# Antibody variants against a Francisella toxin

The antibody Fv in this post covers a mixed surface on a toxin from Francisella. Part of it is strand, where hydrophobic side chains sit beside lysine and glutamate, and part is a helix near the C-terminus. The heavy-chain loop CDR-H3 spans both, while the light-chain loops CDR-L1 and CDR-L2 lie over the strands and an adjoining loop.

Target sequence: MMIFRWNLEKNLKLINERGISFDAIQEAIESNGLIKVVKQARDEYKHQIIMLVVIDDYVWEVPSIVLQENPKIIYFVTAYKSRKATKLWRNEK

Starting antibody: VH: EVQLVQSGAEVKKPGESLKISCKGSGYTFTDYHIGWVRQMPGKGLEWMGDIYTGNSKTTYSEKFKVQVTISADKSISTAYLQWSSLKASDTAMYYCARSAFDVYGSDNDPLLYWGQGTLVTVSS VL: DIVMTQTPLSLSVTPGQPASISCRSSQSVSNLGLLDLLHWYLQKPGQSPQLLIYKAFRRASGVPDRFSGSGSGTDFTLKISRVEAEDVGVYYCSQSLEYPRTFGQGTKVEIK

Backbone model:
Amino acid sequence: MMIFRWNLEKNLKLINERGISFDAIQEAIESNGLIKVVKQARDEYKHQIIMLVVIDDYVWEVPSIVLQENPKIIYFVTAYKSRKATKLWRNEK
Amino acid sequence: EVQLVQSGAEVKKPGESLKISCKGSGYTFTDYHIGWVRQMPGKGLEWMGDIYTGNSKTTYSEKFKVQVTISADKSISTAYLQWSSLKASDTAMYYCARSAFDVYGSDNDPLLYWGQGTLVTVSS
Amino acid sequence: DIVMTQTPLSLSVTPGQPASISCRSSQSVSNLGLLDLLHWYLQKPGQSPQLLIYKAFRRASGVPDRFSGSGSGTDFTLKISRVEAEDVGVYYCSQSLEYPRTFGQGTKVEIK
């Protein structure tokens, strides 16, 4: 069982500014929309992962933190569209 | 039109050196891993190691770590597998293969495009 | 090293009949519980391997829908709903969760 969490004020900001909600991201992950998980390489982000999630034929990058393993708890930090990842995914799907 | 074209078959004697090549085309060479896979006659597939061509980072199977060197030359979009001293037990088919969807140098992807193979025969 | 064990090692199938190949890993090949990094390859006679199924169930481009993958964690299955003559060859499962990457022993599929 996997639990997703996020900051409510950040979620509202994403809805208003980027047209995406963490709720929609969770739904996409649960519907096999997760296509890749990448570890952050920068020192200040070593504990974070980036999930690549397909929503409406676009790839979103979703920086996240694994807070706990049992049960697994994933905290969504933010989300943004990736033009590079979208182009690559469309070419190879 | 992604293609990986490998150098031709080799017949060598024990103790000789060898460098075989894998030239990639139809894609951005520096965005992907190139892996090397050995197949001994009549046997299965064995992963030997790979290189992320964007930064030349190599990773080896422990079995092959001291026996081969993996490298790449970005200027000609070519990866290499190299022995300093061949043994008869190195007789095998060697494949190069490019990773799939390798954004940010991720190392978790399957091998999508495969070269045609290079047959290496080592005998006296 | 993650050991990949395939069963059966050889399979003889009447054309048009289904086939099923099992792959078991010695430890979970799930990336953070989110993605199963288990892939299936086919090596047809005299050819290079080709990717069939990736991340447990996703078909590679151009792969017919008679091929399907299922399973999670440590137990995976490749199914061919109706075997055709062009499906003969050796099937390999492989994991890409950790180094070294490892392959199963292969399952030879023949038409009887």

Numbering runs sequentially along each chain and follows no antibody scheme. All structures here are models, and every effect on binding is predicted from them rather than measured. Each variant is built on the best design so far and compared with it.

1. Good or bad for binding: light-chain Leu32 to Tyr and Phe57 to Gln? Good, the prediction says. In CDR-L1, Tyr32 keeps leucine's contact with target Ile49 and its backbone hydrogen bond to Lys72, and the larger ring also reaches target Val37. In CDR-L2, Gln57 hydrogen bonds to target Asn32, where phenylalanine rested. The wider hydrophobic coverage may explain the gain, though the two substitutions cannot be separated. Both carry forward.

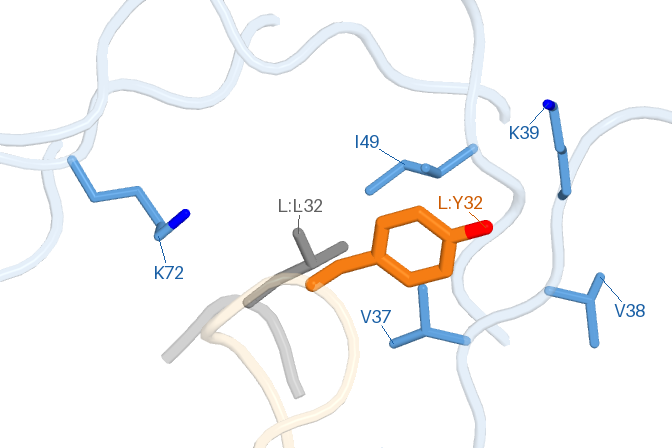
Light-chain Leu32 to Tyr, with the old side chain in gray, the new one in orange, and target residues including Val37, Ile49 and Lys72 in blue. Here and below, any dashes link polar atoms that lie close in one sampled model; only those that persist from model to model count as bonds in the text.

2. Do heavy-chain Asp31 to Leu and Ser106 to Tyr, with light-chain Leu34 to Val, raise affinity? No, predicted affinity falls. Heavy-chain Tyr106 lies against target Val38 but gives up serine's hydrogen bond to Lys36. The shorter light-chain Val34 stays in its hydrophobic patch, trading target Met51 for target Leu34. Either change could be costly, while heavy-chain Leu31 simply touches target Leu88 as aspartate did.

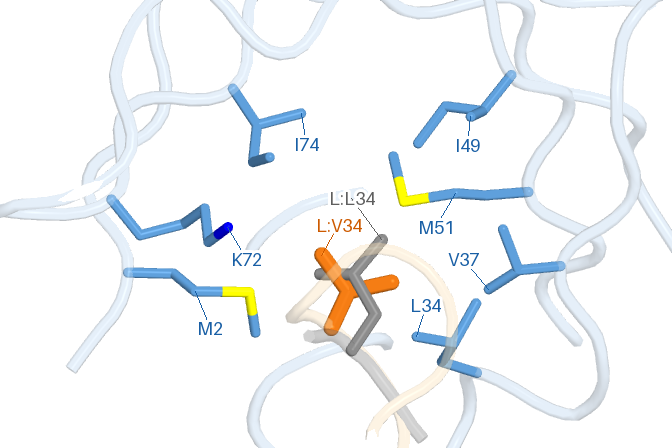
Light-chain Leu34 to Val, with target Met2, Leu34, Val37, Met51 and Ile74.

3. Could heavy-chain Tyr104 to Arg and light-chain Ser61 to Arg cost the binder some of its grip? No, the modelled grip stays about as before. In CDR-H3, tyrosine leans on target Val38 and hydrogen bonds to Glu61. Arginine instead makes a salt bridge with target Glu61 and a hydrogen bond to Tyr80, apparently a fair exchange. Light-chain residue 61 only grazes target Lys93 either way. Neither substitution is kept.

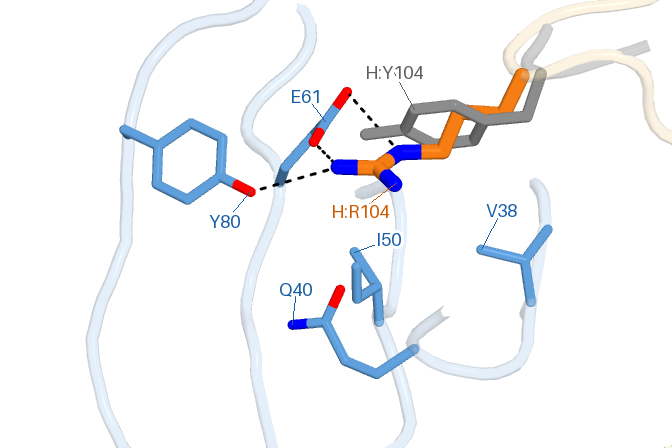
Heavy-chain Tyr104 to Arg, with target Val38, Glu61 and Tyr80.

4. Good or bad for binding: heavy-chain Asp109 to Gln, with light-chain Gly33 to Trp and Arg58 to Met? Very bad, by prediction. The variant cannot be placed reliably on the target, so only the old contacts offer clues. Heavy-chain Asp109 pairs with target Lys36, and light-chain Arg58 hydrogen bonds to the backbone of target Leu34. Both lose their charge, and tryptophan adds bulk where glycine skims target Lys72. Any of the three might be responsible.

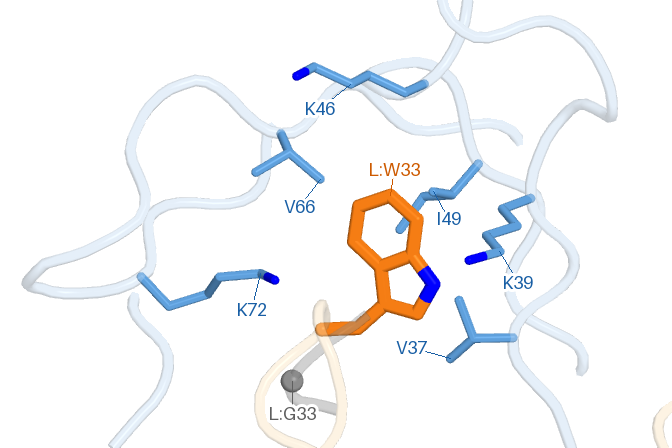
Light-chain Gly33 to Trp, with target Val37, Ile49, Val66 and Lys72.

5. Is there an affinity gain from heavy-chain Ala100 to Ser and Ser106 to Asn, with light-chain Gln57 back to Phe? Yes, computed affinity improves. In CDR-H3, alanine hardly reaches the target, whereas Ser100 hydrogen bonds to target Lys36 and Glu92. Heavy-chain Asn106 bonds to the backbone of target Lys39 in place of Lys36, and light-chain Phe57 rests on target Asn32 again. A small hydroxyl plausibly suits the space near two charged residues, though its share of the gain is unknown. All three carry forward.

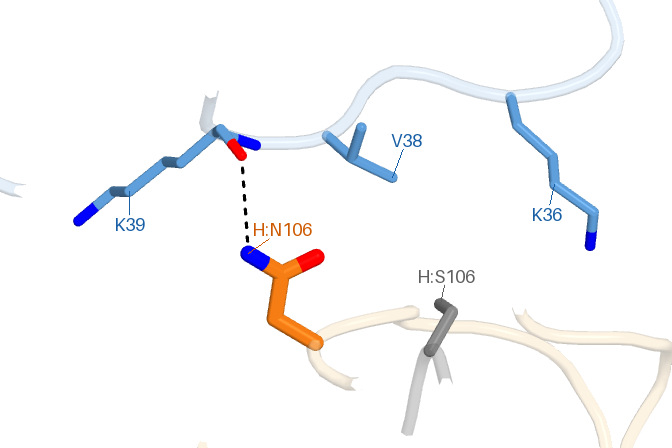
Heavy-chain Ser106 to Asn, with target Lys36, Val38 and Lys39.

6. Could heavy-chain Phe101 to His and Leu112 to Ile cost some grip? Yes, the predicted grip loosens. From CDR-H3, Phe101 nestles among target Lys36, Leu52, Leu88 and Trp89 and makes backbone hydrogen bonds to Lys36 and Glu92. Histidine retains only the Leu88 contact, suggesting that a smaller, polar ring fills this largely hydrophobic site poorly. Heavy-chain Ile112 also loses most of leucine's contact with target Glu92.

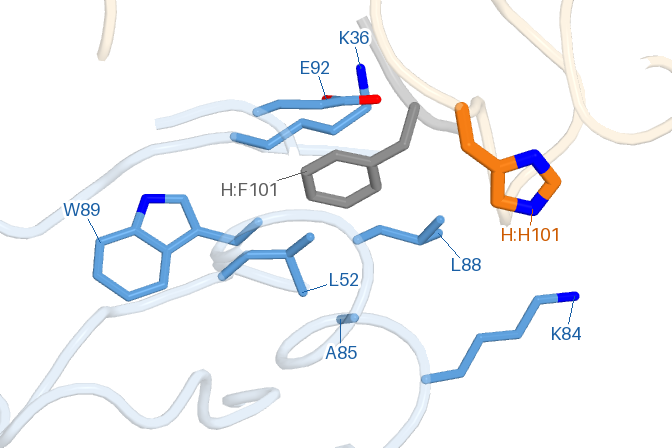
Heavy-chain Phe101 to His, with target Lys36, Leu52, Leu88, Trp89 and Glu92.

7. Good or bad for binding: heavy-chain Tyr32 to Phe and Tyr104 to Arg, with light-chain Leu35 to Ile? Neither, as modelled. Heavy-chain residue 32 remains at the fringe of the target helix, and Arg104 again exchanges ring packing for a salt bridge with target Glu61 and a bond to Tyr80. Light-chain Ile35 keeps leucine's hold on target Leu34, Lys36 and Val37 and adds target Ile35. The best design so far is unchanged.

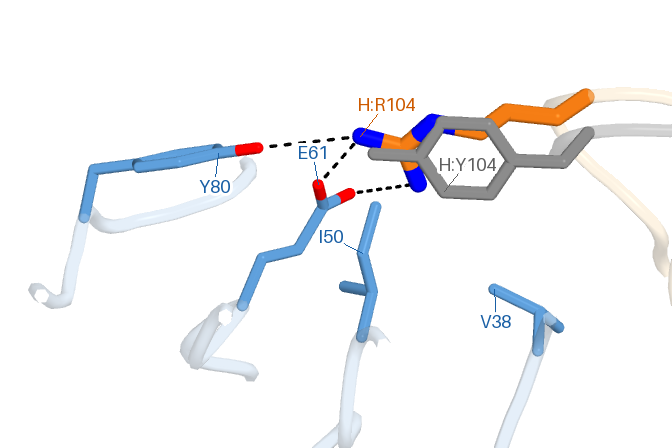
Heavy-chain Tyr104 to Arg, with target Val38, Ile50, Glu61 and Tyr80.

8. Do heavy-chain Phe101 to Asp and Asp109 to Arg, with light-chain Leu34 to Asn, raise affinity? No, predicted affinity drops sharply. No trustworthy binding geometry emerges, but the old contacts suggest three problems. Aspartate brings a charge to the site lined by target Leu52, Leu88 and Trp89. Arginine turns a partner of target Lys36 into a like charge, and asparagine offers a polar amide to the greasy patch around target Met2 and Met51.

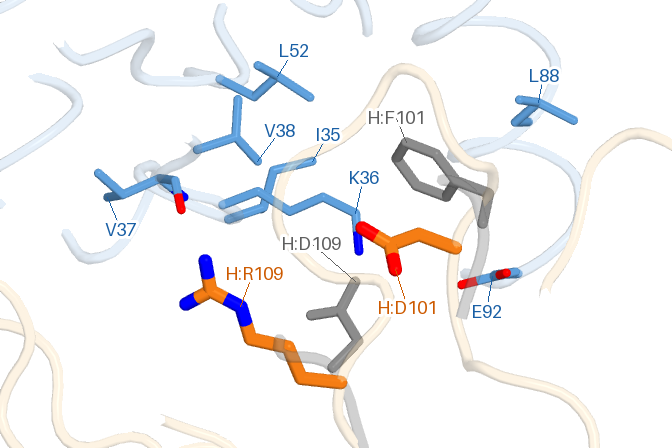
Heavy-chain Phe101 to Asp and Asp109 to Arg, laid onto the earlier design's pose, with target Lys36, Leu52, Leu88 and Glu92.

9. Could heavy-chain Ser100 to Pro and light-chain Arg58 to Met weaken the grip? Yes, it is expected to loosen. Proline has no hydroxyl and loses serine's hydrogen bonds to target Lys36 and Glu92. Methionine cannot donate arginine's bond to the backbone of target Leu34 and finds no lasting contact. Some extra packing appears elsewhere in CDR-H3, seemingly too little to compensate.

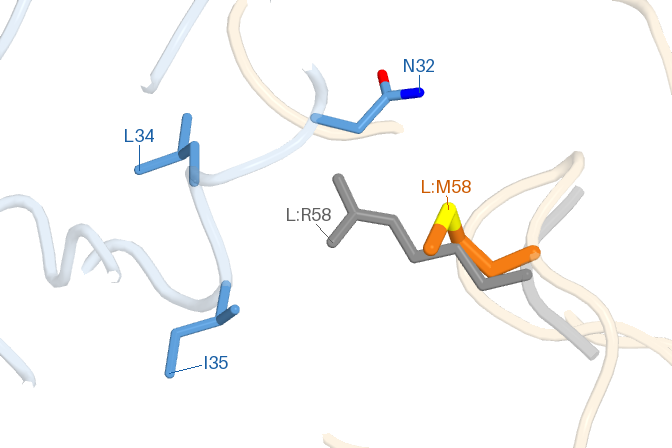
Light-chain Arg58 to Met, with target Asn32, Leu34 and Ile35.

10. Good or bad for binding: heavy-chain Asp31 to Gly and Asp109 to Ser, with light-chain Tyr32 to Phe? Neither, in the prediction. Light-chain Phe32 preserves tyrosine's contacts and adds target Lys39. Heavy-chain Gly31 lets go of target Leu88, and heavy-chain Ser109 loses the salt bridge with target Lys36. That bridge may be dispensable here, perhaps because heavy-chain Asp107 pairs with the same lysine, or the added packing may offset its loss. None of these is kept.

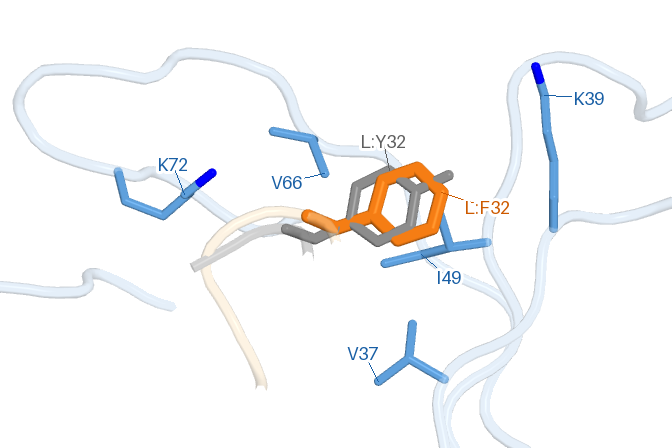
Light-chain Tyr32 to Phe, with target Val37, Lys39, Ile49 and Lys72.

11. Is there an affinity gain from heavy-chain Tyr32 to Lys, Phe101 to Gln and Asp107 to Gln? No, they reduce computed affinity. Heavy-chain Gln101 keeps the backbone hydrogen bonds but no longer packs against target Lys36, Leu52 or Trp89, which again points to a role for the phenyl ring. Heavy-chain Gln107 also forfeits a salt bridge with target Lys36, while Lys32 in CDR-H1 stays peripheral.

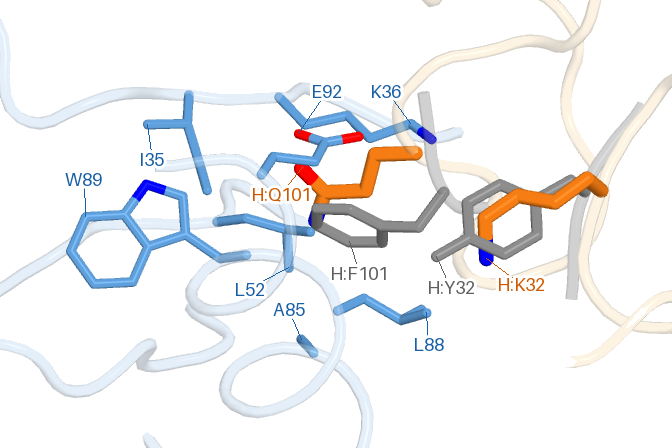
Heavy-chain Phe101 to Gln and Tyr32 to Lys, with target Lys36, Leu52, Leu88, Trp89 and Glu92.

12. Could heavy-chain Tyr104 to His, with light-chain Asn31 to Leu and Lys55 to Thr, cost some grip? No, the predicted grip tightens. Histidine preserves tyrosine's packing and its hydrogen bond to target Glu61. Light-chain Leu31 makes a hydrophobic contact with target Val37, whose backbone now bonds to heavy-chain Asn108 instead of light-chain Asn31. Light-chain Thr55 gives up a bond to the backbone of target Ile35, but removes a positive charge beside target Lys36. Less repulsion and more packing may both contribute. All three carry forward.

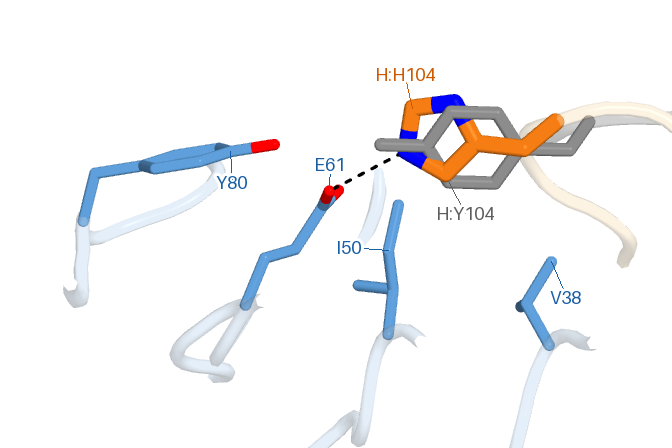
Heavy-chain Tyr104 to His, with target Val38, Ile50, Glu61 and Tyr80.

13. Good or bad for binding: heavy-chain Leu112 to His and light-chain Ser61 to Asn? Bad, the model suggests. Both residues face the target's C-terminal end. Histidine only brushes target Glu92, where leucine sat closely, and asparagine touches target Lys93 without serine's hydrogen bond to its backbone. A looser hold on this end is a plausible cause, although CDR-H3 contacts also shift elsewhere.

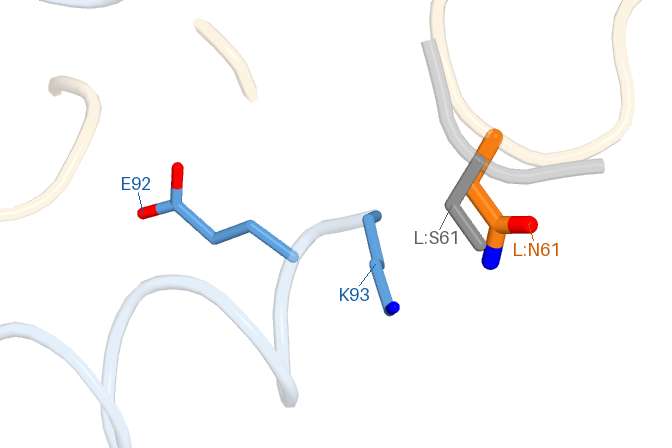
Light-chain Ser61 to Asn, with target Glu92 and Lys93.

14. Does heavy-chain Val103 to Gly, with light-chain Leu31 to Val and Arg58 to Lys, raise affinity? No, predicted affinity falls steeply. Glycine removes the CDR-H3 side chain that meets target Leu52 and Ala85, and neighbouring heavy-chain His104 loses packing too. Light-chain Lys58 still bonds to the backbone of target Leu34, but lacks arginine's bond to Asn32 and contact with Ile35, so charge alone may not suffice. Light-chain Val31 stays against target Val37.

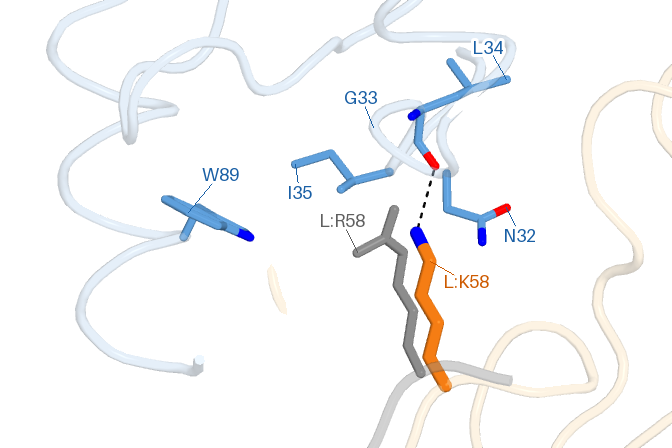
Light-chain Arg58 to Lys, with target Asn32, Leu34 and Ile35.

15. Could heavy-chain Ser99 to Gly, His104 to Tyr and Asp109 to Thr cost some grip? Yes, the modelled grip loosens. Tyrosine makes the same contacts as histidine, and heavy-chain residue 99 has no stable target contact in either form. The clearest loss is the salt bridge from heavy-chain Asp109 to target Lys36. Variant 10 tolerates that loss in a different background, so the contacts do not fully explain this result.

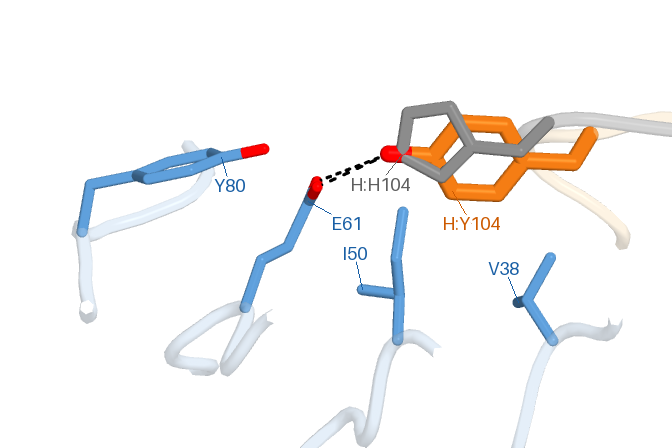
Heavy-chain His104 to Tyr, with target Val38, Ile50, Glu61 and Tyr80.

16. Good or bad for binding: light-chain Phe57 to Ala and Arg58 to Leu? Very bad, as computed. The phenyl ring rests on target Asn32, while arginine bonds to the backbone of target Asn32 and Leu34 and lies against Ile35. Alanine is short, leucine's side chain cannot donate hydrogen bonds, and neither stays in touch with the target. CDR-L2 probably loses much of its footing.

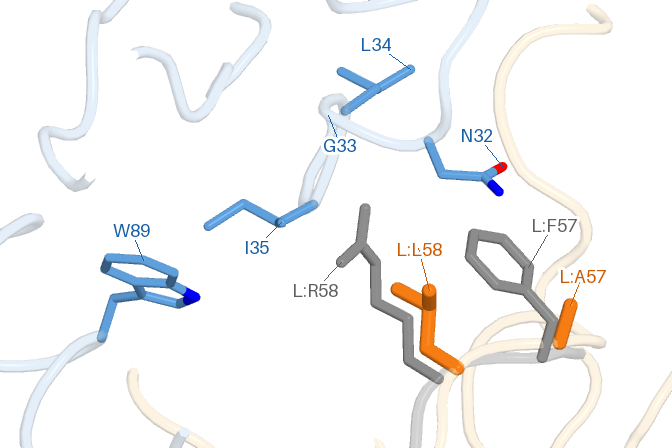
Light-chain Arg58 to Leu and Phe57 to Ala, with target Asn32, Leu34 and Ile35.

17. Is there an affinity gain from heavy-chain Asp31 to Gln and Ser100 to Lys, with light-chain Leu34 to Ile? No, a large loss is predicted. Light-chain Ile34 keeps target Met2 and picks up Ile74, but loses target Leu34, Val37 and Met51, suggesting that shape matters in this patch. Heavy-chain Lys100 bonds to the backbone of target Glu92, yet may bring unwelcome bulk and positive charge near Lys36. Heavy-chain residue 31 remains marginal.

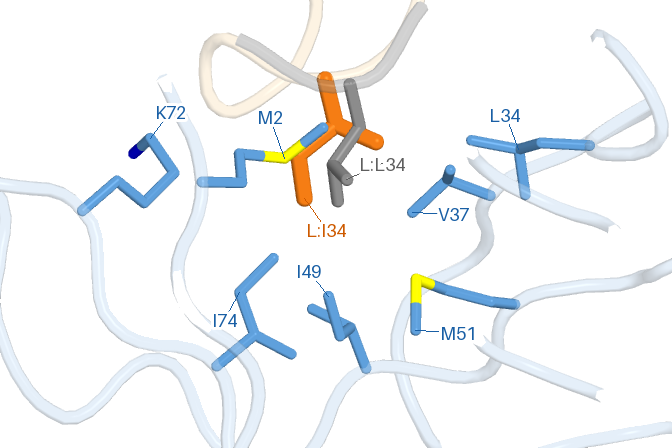
Light-chain Leu34 to Ile, with target Met2, Leu34, Val37, Met51 and Ile74.

The best design overall is variant 12, predicted to bind far better than the start. It carries heavy-chain Ala100 to Ser, Tyr104 to His and Ser106 to Asn, and light-chain Asn31 to Leu, Leu32 to Tyr and Lys55 to Thr.

Final antibody: VH: EVQLVQSGAEVKKPGESLKISCKGSGYTFTDYHIGWVRQMPGKGLEWMGDIYTGNSKTTYSEKFKVQVTISADKSISTAYLQWSSLKASDTAMYYCARSSFDVHGNDNDPLLYWGQGTLVTVSS VL: DIVMTQTPLSLSVTPGQPASISCRSSQSVSLYGLLDLLHWYLQKPGQSPQLLIYTAFRRASGVPDRFSGSGSGTDFTLKISRVEAEDVGVYYCSQSLEYPRTFGQGTKVEIK

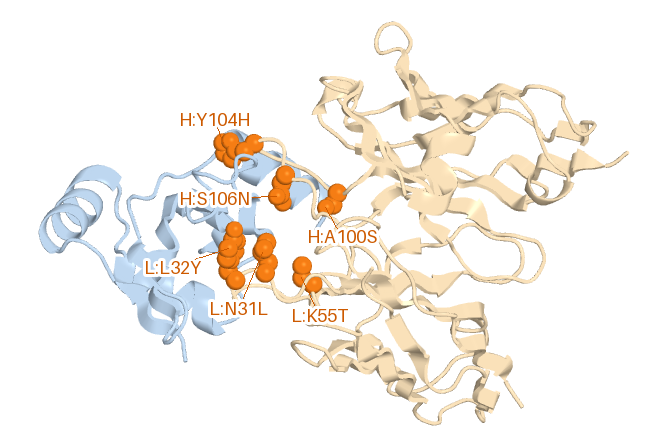
The whole final complex, with the target in pale blue, the binder in pale orange, and side chains that differ from the start as orange spheres.

What does this target want from a binder? Because the substitutions come in groups, preferences at single positions are inferences. In the heavy chain, the predictions favor Phe101 and Val103 against the hydrophobic surface of target Leu52, Ala85, Leu88 and Trp89. They favor small polar side chains at heavy-chain 100 and 106, and a hydrogen-bond donor at 104 for target Glu61, where histidine, tyrosine and arginine all serve. Heavy-chain Arg98, never varied, and Leu112 meet target Glu92, while heavy-chain Asp109 complements target Lys36, though it is not always needed.

In the light chain, the predictions favor leucines at 31 and 34 and an aromatic ring at 32, covering the patch around target Val37. They also favor light-chain Phe57 beside Arg58, whose guanidinium group can bond to the target backbone at two points. They argue against polar residues at heavy-chain 101, shorter or differently branched ones at light-chain 34, replacing light-chain Arg58, and placing positive charge near target Lys36.